Student: What is the target, and where does the binder sit on it?

Tutor: It is a carrier domain-containing protein from Actinomycetes, possibly just one domain of it. The site spans a largely hydrophobic helical surface and neighbouring loops rich in acidic residues. Every structure and binding outcome we discuss is a computed prediction, with no experimental measurement behind it.

Student: Here is the target sequence: MTVSELHHDLAGLVVEASDGQISAADALAEPESLGLLGLTSLGYVRLIQAVEHRYGVVVEPDDDVSGLDTVPALADYLHSRGV

And here is the starting design, a 94-residue minibinder: QEELDALDAERLVEHVFILIKLFSSNSKSIIRIHLAIELFYILEAIKEDQDEEERKLIKKAIEIVEDYLEYLLKNNDSSVNEVIKNFLEIFLHQ

Structure prediction before any mutation:
């Protein structure tokens, strides 16, 4: 999957996790925190679950999860996991 | 399999740890506090519908959130303290 395809795919998961409250365009463009777009705590749980299920990964508490709060950061994390 | 379930309380505890680590690294301090307080409310609501074993695990997740808020109270500026103190007065210190 290309970097552009992965970013678009992740933005779609943000849309789903937020029940459509966050648009894919806004998710792609956010440079700091999905929370600034209004992603709720339930939305964050749903997003992590969706990422795990979609890409066959398990996000562990011991992983370097700091900064996994944007589409590019999530993409970088997934690349490090062989996605 | 599995298990899956309706609710996997152990996995939820792990996701709460992950979220708290993520919130700790976020530079927008007021947002992370509101997210942590919201997480507390969600976990309290879920706890009421669980059996004894799952309720114990969800209480552990709630403690993680409480510990984070207490950590922020000890290591923050006055504006962050005001939000946290108000929450603690209502829900965590009676």
């Amino acid at each position: 999957m290309t970097v552009s395809e992965l970013h678009h795919d992740l933005a779609g998961l943000v849309v789903e996790a937020s029940d459509g409250q966050i648009s894919a365009a806004d998710a792609l463009a956010e440079p700091e925190s999905l929370g600034l777009l209004g992603l709720t705590s339930l939305g964050y749980v749903r997003l992590i679950q969706a990422v795990e299920h979609r890409y066959g990964v398990v996000v562990e508490p011991d992983d370097d999860v700091s900064g996994l709060d944007t589409v590019p950061a999530l993409a970088d994390y997934l690349h490090s996991r062989g996605v | 399999q599995e298990e899956l379930d309706a609710l996997d309380a152990e996995r939820l505890v792990e996701h709460v740890f992950i979220l708290i680590k993520l919130f700790s690294s976020n530079s927008k301090s007021i947002i992370r506090i509101h997210l942590a307080i919201e997480l507390f409310y969600i976990l309290e609501a879920i706890k009421e519908d669980q059996d004894e074993e799952e309720r114990k695990l969800i209480k552990k997740a709630i403690e993680i959130v409480e510990d984070y808020l207490e950590y922020l109270l000890k290591n923050n500026d006055s504006s962050v303290n005001e939000v946290i103190k108000n929450f603690l007065e209502i829900f965590l210190h009676q």

How do they meet?

Tutor: On the binder's first helix, Arg11 forms a salt bridge with target Glu52, His15 lies against target Ile48 and Gln49, and Ile18 rests on the target loop from Val59 to Val65. Binder Leu19 and Phe23 touch target Tyr44. On the second helix, Leu35, Glu38 and Ile42 gather around target Ser41.

Student: What does Ala36→Tyr + Glu38→Ser do to the binder?

Tutor: Computed binding goes down, so the starting design remains the incumbent, the best so far and the basis for the next mutant. Glu38 lay against target Thr40 and hydrogen-bonded to target Ser41, whereas the shorter serine hardly reaches either. Tyr36 finds no lasting partner. Lost reach is a plausible cause, though the replacements are not separated.

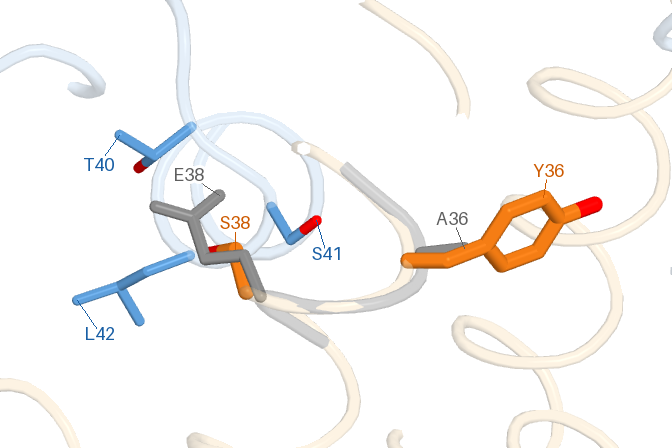
Glu38→Ser and Ala36→Tyr near target Thr40, Ser41 and Leu42, with old side chains gray, new ones orange and target residues blue. Dashes in these pictures mark polar contacts in a single prediction; the description keeps to bonds found in a majority of the models.

Student: How about His15→Tyr + Lys21→Tyr?

Tutor: Predicted binding is about the same, and the incumbent stays. Tyr15 preserves histidine's contacts, including the hydrogen bond to target Glu52. Tyr21 still touches target Val65 but gives up lysine's hydrogen bonds to the backbone of target Pro61 and Asp63.

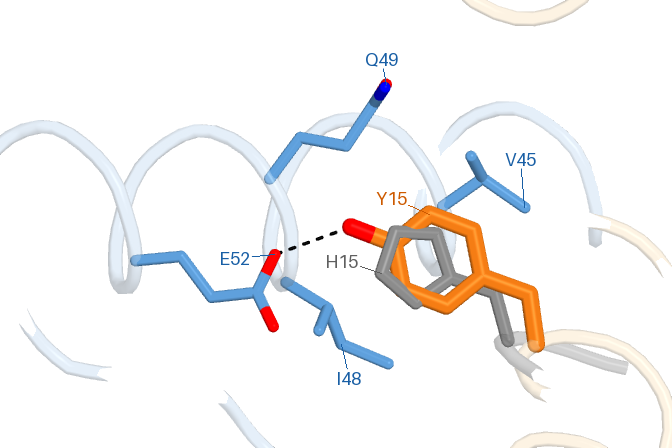
His15→Tyr beside target Ile48, Gln49 and Glu52.

Student: And Leu35→Lys alone?

Tutor: It underperforms in silico. Leucine nestled against target Thr40 and Tyr44. Lysine loses that packing, although it keeps the backbone hydrogen bond to target Ser41 and adds a bond to the backbone of target Leu39. Partly burying a charge may cost more than the new bond repays.

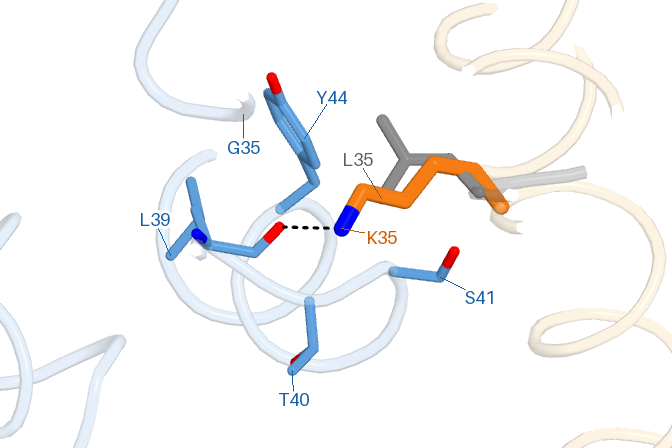
Leu35→Lys among target Leu39, Thr40, Ser41 and Tyr44.

Student: What happens with Asp5→Phe?

Tutor: Computed binding goes up, and this mutant becomes the incumbent. Neither side chain at this binder loop position holds a steady contact with the target here, and binder Phe17 loosens from target Pro61. The contacts leave the gain unexplained.

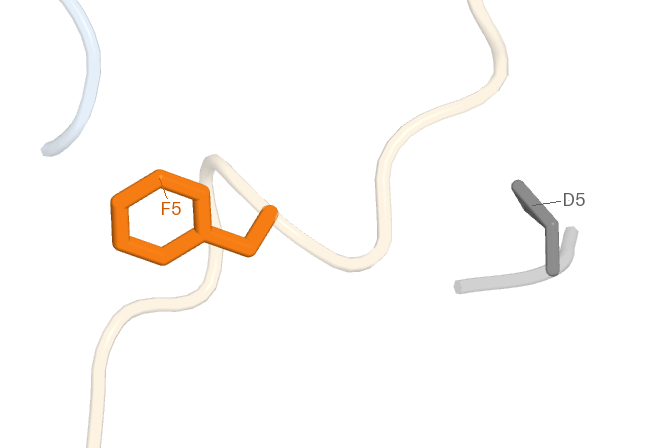
Asp5→Phe, with the old binder laid onto the new pose and no target residue near enough to draw.

Student: With Phe5 in place, what about Glu2→Ile + Leu35→Lys?

Tutor: The modelled interaction gets weaker. Ile2, in a binder loop, reaches target Arg46 and Ala50, which glutamate did not. This time Lys35 retains the packing against target Thr40 and Tyr44, so lost packing cannot be the general explanation. Its charge remains a suspect.

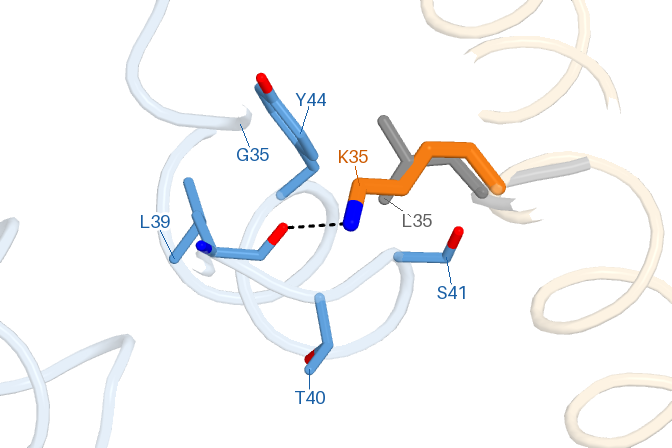
Leu35→Lys with target Gly35, Leu39, Thr40, Ser41 and Tyr44.

Student: And Asn26→Met + Leu35→Lys?

Tutor: Predicted binding is weaker. Loop residue Asn26 only grazed the target, while methionine settles against target Tyr44. Lys35 again bonds to the backbone of target Leu39, and the added hydrophobic contact apparently cannot make up for replacing leucine.

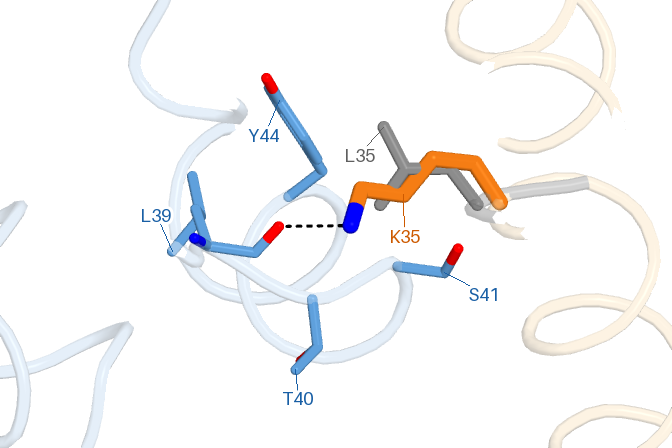
Leu35→Lys next to target Leu39, Thr40, Ser41 and Tyr44.

Student: What comes of Glu3→Asn + Phe40→Lys?

Tutor: That pair is predicted to diminish binding. Neither position engages the target steadily before or after, so the contacts offer no explanation. Removing an aromatic residue from the second helix might disturb the binder's own fold, but that is conjecture.

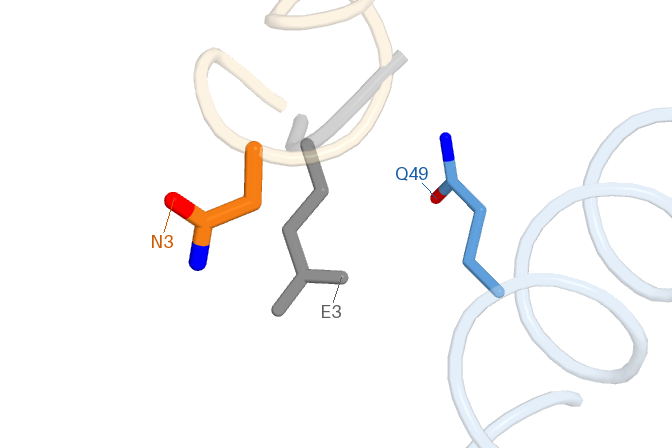
Glu3→Asn with target Gln49.

Student: How does Phe17→Pro + Leu22→Ile fare?

Tutor: It outperforms the incumbent in silico, and both first-helix replacements are carried forward. Pro17 sits against target Pro61, which phenylalanine only brushed. Ile22 keeps leucine's contacts with target Tyr44, Leu68 and Asp69. Proline usually strains a helix, but its compact ring may suit the facing loop. Either replacement could be responsible.

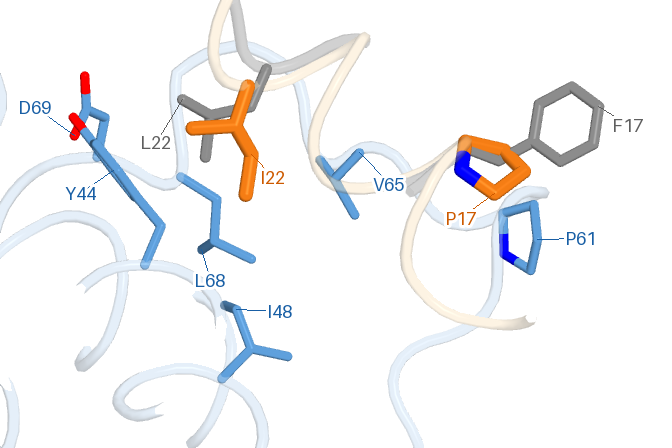
Leu22→Ile and Phe17→Pro with target Tyr44, Pro61, Leu68 and Asp69.

Student: What about Lys28→Asn?

Tutor: Computed binding holds level, so it is not adopted. Lysine, in the binder loop between the first two helices, leaned on target Leu36, and asparagine scarcely reaches it. That contact seems to matter little.

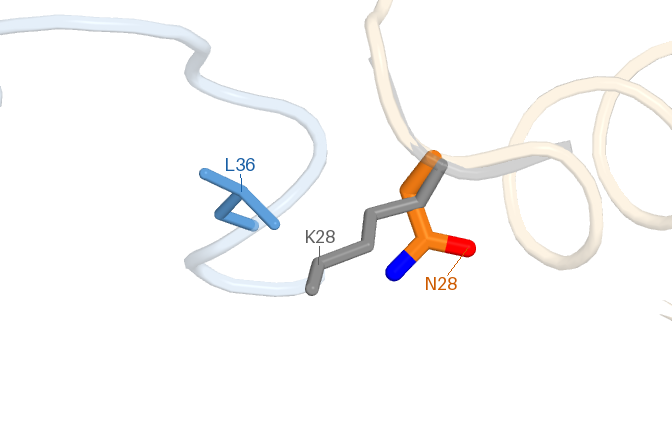
Lys28→Asn beside target Leu36.

Student: And Leu7→Val + Leu35→Lys?

Tutor: This mutant underperforms in silico. Shortening binder loop residue 7 removes its contact with target Leu42. Lys35 again places a charge by target Thr40 and Tyr44, and binder Ile22 loses touch with that tyrosine. The result fits the drop seen with Lys35 alone.

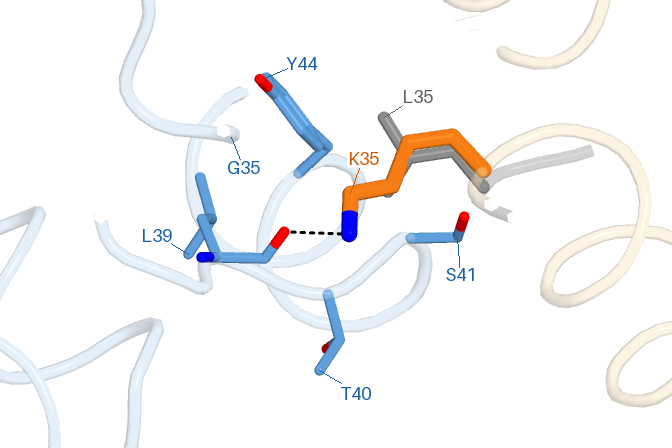
Leu35→Lys shown with target Leu39, Thr40, Ser41 and Tyr44.

Student: What does Glu38→Gln + Asn76→Ala give?

Tutor: Predicted binding is stronger, making this the incumbent. Gln38 keeps the hydrogen bond to the backbone of target Ser41 and regains packing against target Thr40, which glutamate no longer made. Unlike serine, glutamine sheds the charge while preserving reach, which may suit an acidic target. Loop position 76 has no stable target contact either way, but could still contribute.

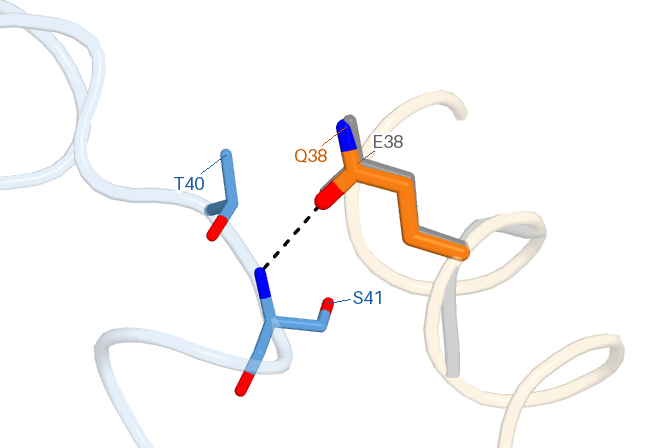
Glu38→Gln beside target Thr40 and Ser41.

Student: How about His15→Leu + Lys28→Asn?

Tutor: The pair is predicted to boost binding, and both are kept. Leu15 gives up histidine's hydrogen bond to target Glu52 but stays against target Ile48, while binder Arg11 recovers a hydrogen bond to the backbone of target Val59. Asn28 merely skims target Leu36 and made no difference alone earlier. That points to leucine, perhaps because an aliphatic side chain matches Ile48 better than histidine or tyrosine does.

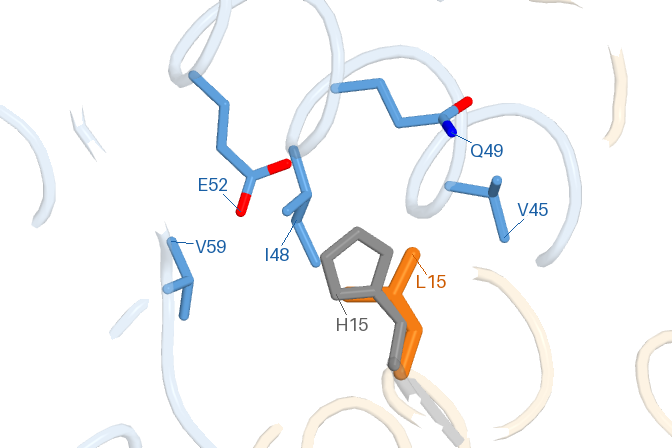
His15→Leu among target Val45, Ile48, Gln49, Glu52 and Val59.

Student: And Leu4→Glu + Arg11→His?

Tutor: Computed binding goes down. Histidine touches target Gln49 and hydrogen-bonds to target Glu52, but arginine's salt bridge and its bond to the backbone of target Val59 are gone. A shorter, mostly neutral side chain probably cannot do both jobs. Loop position 4 stays clear of the target, though its new charge may also count.

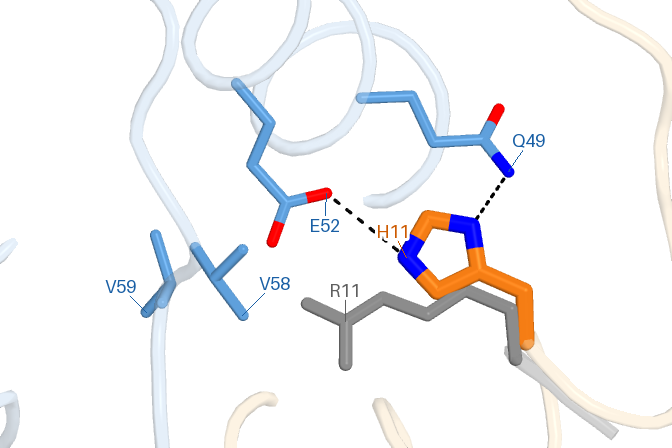
Arg11→His near target Gln49, Glu52 and Val59.

Student: What happens with Asn26→Met + Ser27→Lys?

Tutor: The modelled interaction is essentially unchanged, so the incumbent stands. Position 26 exchanges a hydrogen bond to target Ser33 for packing against target Tyr44, possibly an even trade. Its loop neighbour at 27 only grazes target Glu32, and lysine forms no salt bridge there.

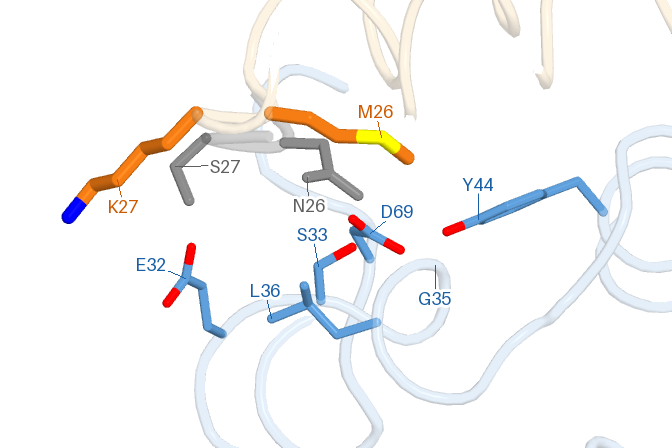
Asn26→Met and Ser27→Lys with target Glu32, Ser33 and Tyr44.

Student: And Ile18→Val + Asn26→Met?

Tutor: It ties in silico and is not kept. Valine holds on to target Val59, Pro61 and Val65 but lets go of Glu60, while Met26 makes the same trade as before. Binder Pro17, Ile22 and Ser25 pick up contacts along the target loop, which may compensate.

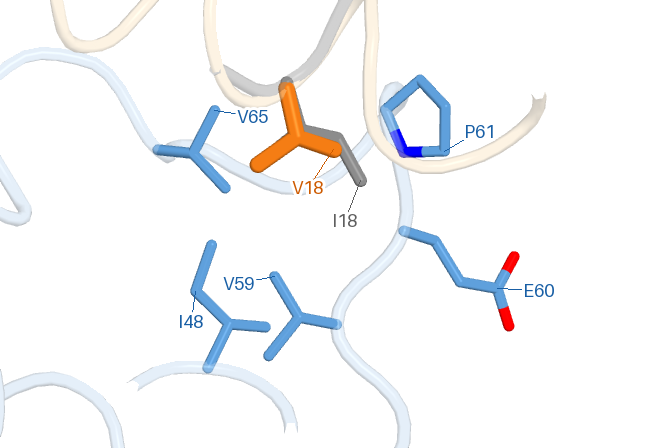
Ile18→Val facing target Val59, Glu60, Pro61 and Val65.

Student: How does Leu7→Val + Leu88→Lys do?

Tutor: Predicted binding is weaker. Leu7 rested on target Leu42, whereas valine only brushes it and target Val45. Position 88, in the binder's fourth helix, has no lasting target contact, so any effect of lysine is presumably indirect. This mutant alone cannot tell us which is responsible.

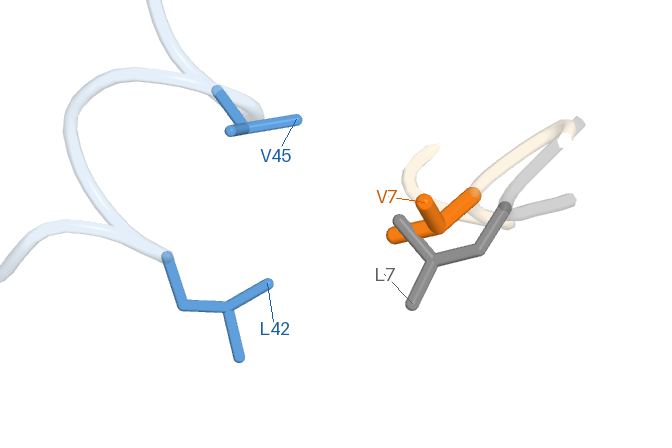
Leu7→Val near target Leu42 and Val45.

Student: What about Ile18→Val by itself?

Tutor: Computed binding hardly moves, and Ile18 stays. Here valine loses target Val59 but still covers target Glu60, Pro61 and Val65. A slightly smaller hydrophobic side chain appears sufficient.

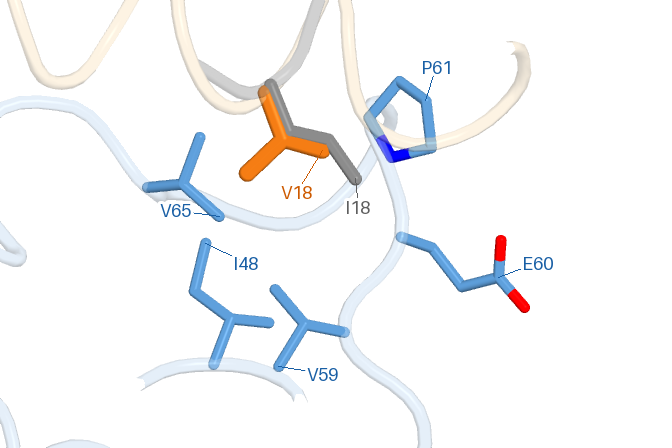
Ile18→Val with target Ile48, Val59, Glu60, Pro61 and Val65.

Student: And Ile18→Thr + Ile22→Met?

Tutor: The modelled interaction gets weaker. Of isoleucine's partners on the target loop, Thr18 retains only Val65. Met22 keeps target Tyr44 but shifts from target Val65 and Asp69 to Ile48. Threonine is about the size of the tolerated valine, so its polarity is a likely problem, although methionine may share the blame.

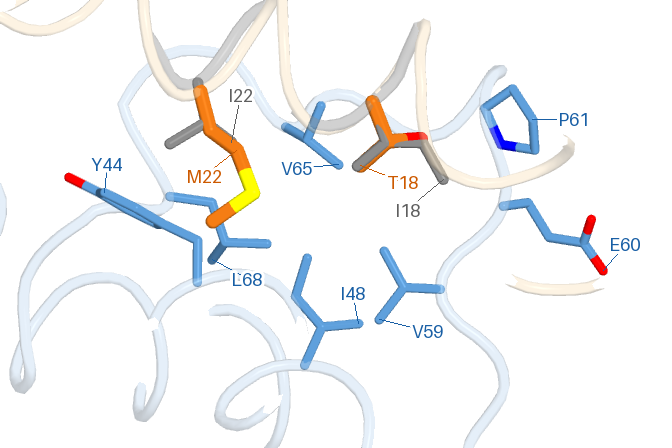
Ile22→Met and Ile18→Thr among target Tyr44, Ile48, Pro61 and Val65.

Student: What does Leu7→Val + Ser27→Lys do?

Tutor: Predicted binding stays about the same, and the incumbent is retained. Val7 again loosens from target Leu42, and Lys27, like serine, scarcely meets target Glu32. Unless Lys27 offsets a loss, valine is tolerated, which suggests that Leu88→Lys drove the drop in its earlier pairing.

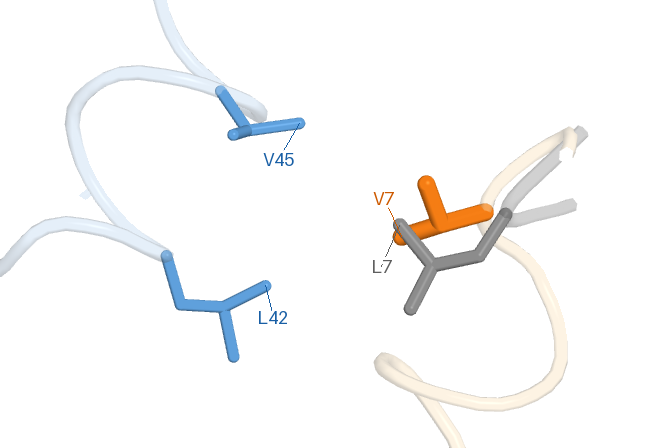
Leu7→Val alongside target Leu42 and Val45.

Student: Which design is best overall?

Tutor: The one carrying Asp5→Phe + His15→Leu + Phe17→Pro + Leu22→Ile + Lys28→Asn + Glu38→Gln + Asn76→Ala. Its predicted binding is far stronger than the starting design's, and its interface is modelled with confidence. In this complex, binder Phe5 does rest against target Gln49.

Its sequence is: QEELFALDAERLVELVPILIKIFSSNSNSIIRIHLAIQLFYILEAIKEDQDEEERKLIKKAIEIVEDYLEYLLKNADSSVNEVIKNFLEIFLHQ

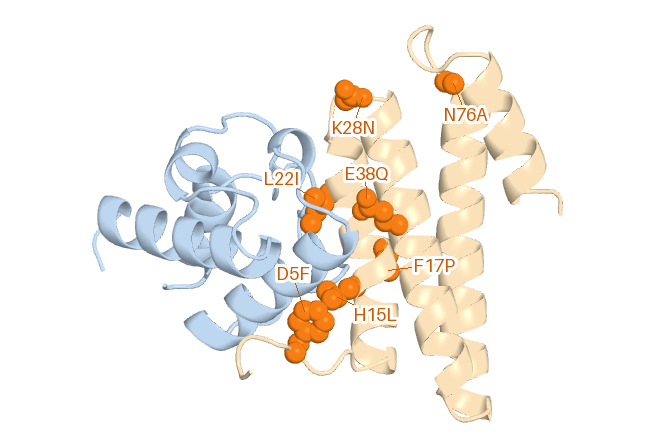
The whole final complex, with the target pale blue, the binder pale orange and side chains that differ from the start as orange spheres.

Student: So what does this target want from a binder?

Tutor: The predictions favor a hydrophobic face on the first helix, with binder Leu12 on target Val45, Leu15 on target Ile48, and Leu19, Ile22 and Phe23 around target Tyr44. At binder position 18, either isoleucine or valine suits the target loop at Pro61 and Val65. At the edge of this face they favor a long, positive side chain, Arg11, which reaches both target Glu52 and the backbone of target Val59.

On the second helix, they favor leucine at 35 against target Thr40 and Tyr44, and a side chain at 38 long enough to hydrogen-bond to the backbone of target Ser41, such as glutamine. Phe5 is favored for unclear reasons, and Pro17 and Ile22 are supported only as a pair.

The clearest thing to avoid is lysine at binder position 35, since computed binding falls in every mutant that carries it. Paired replacements argue more tentatively against shortening binder residues 11 or 38, making 18 polar, or putting lysine in place of Phe40 or Leu88, even though those two make no steady contact with the target.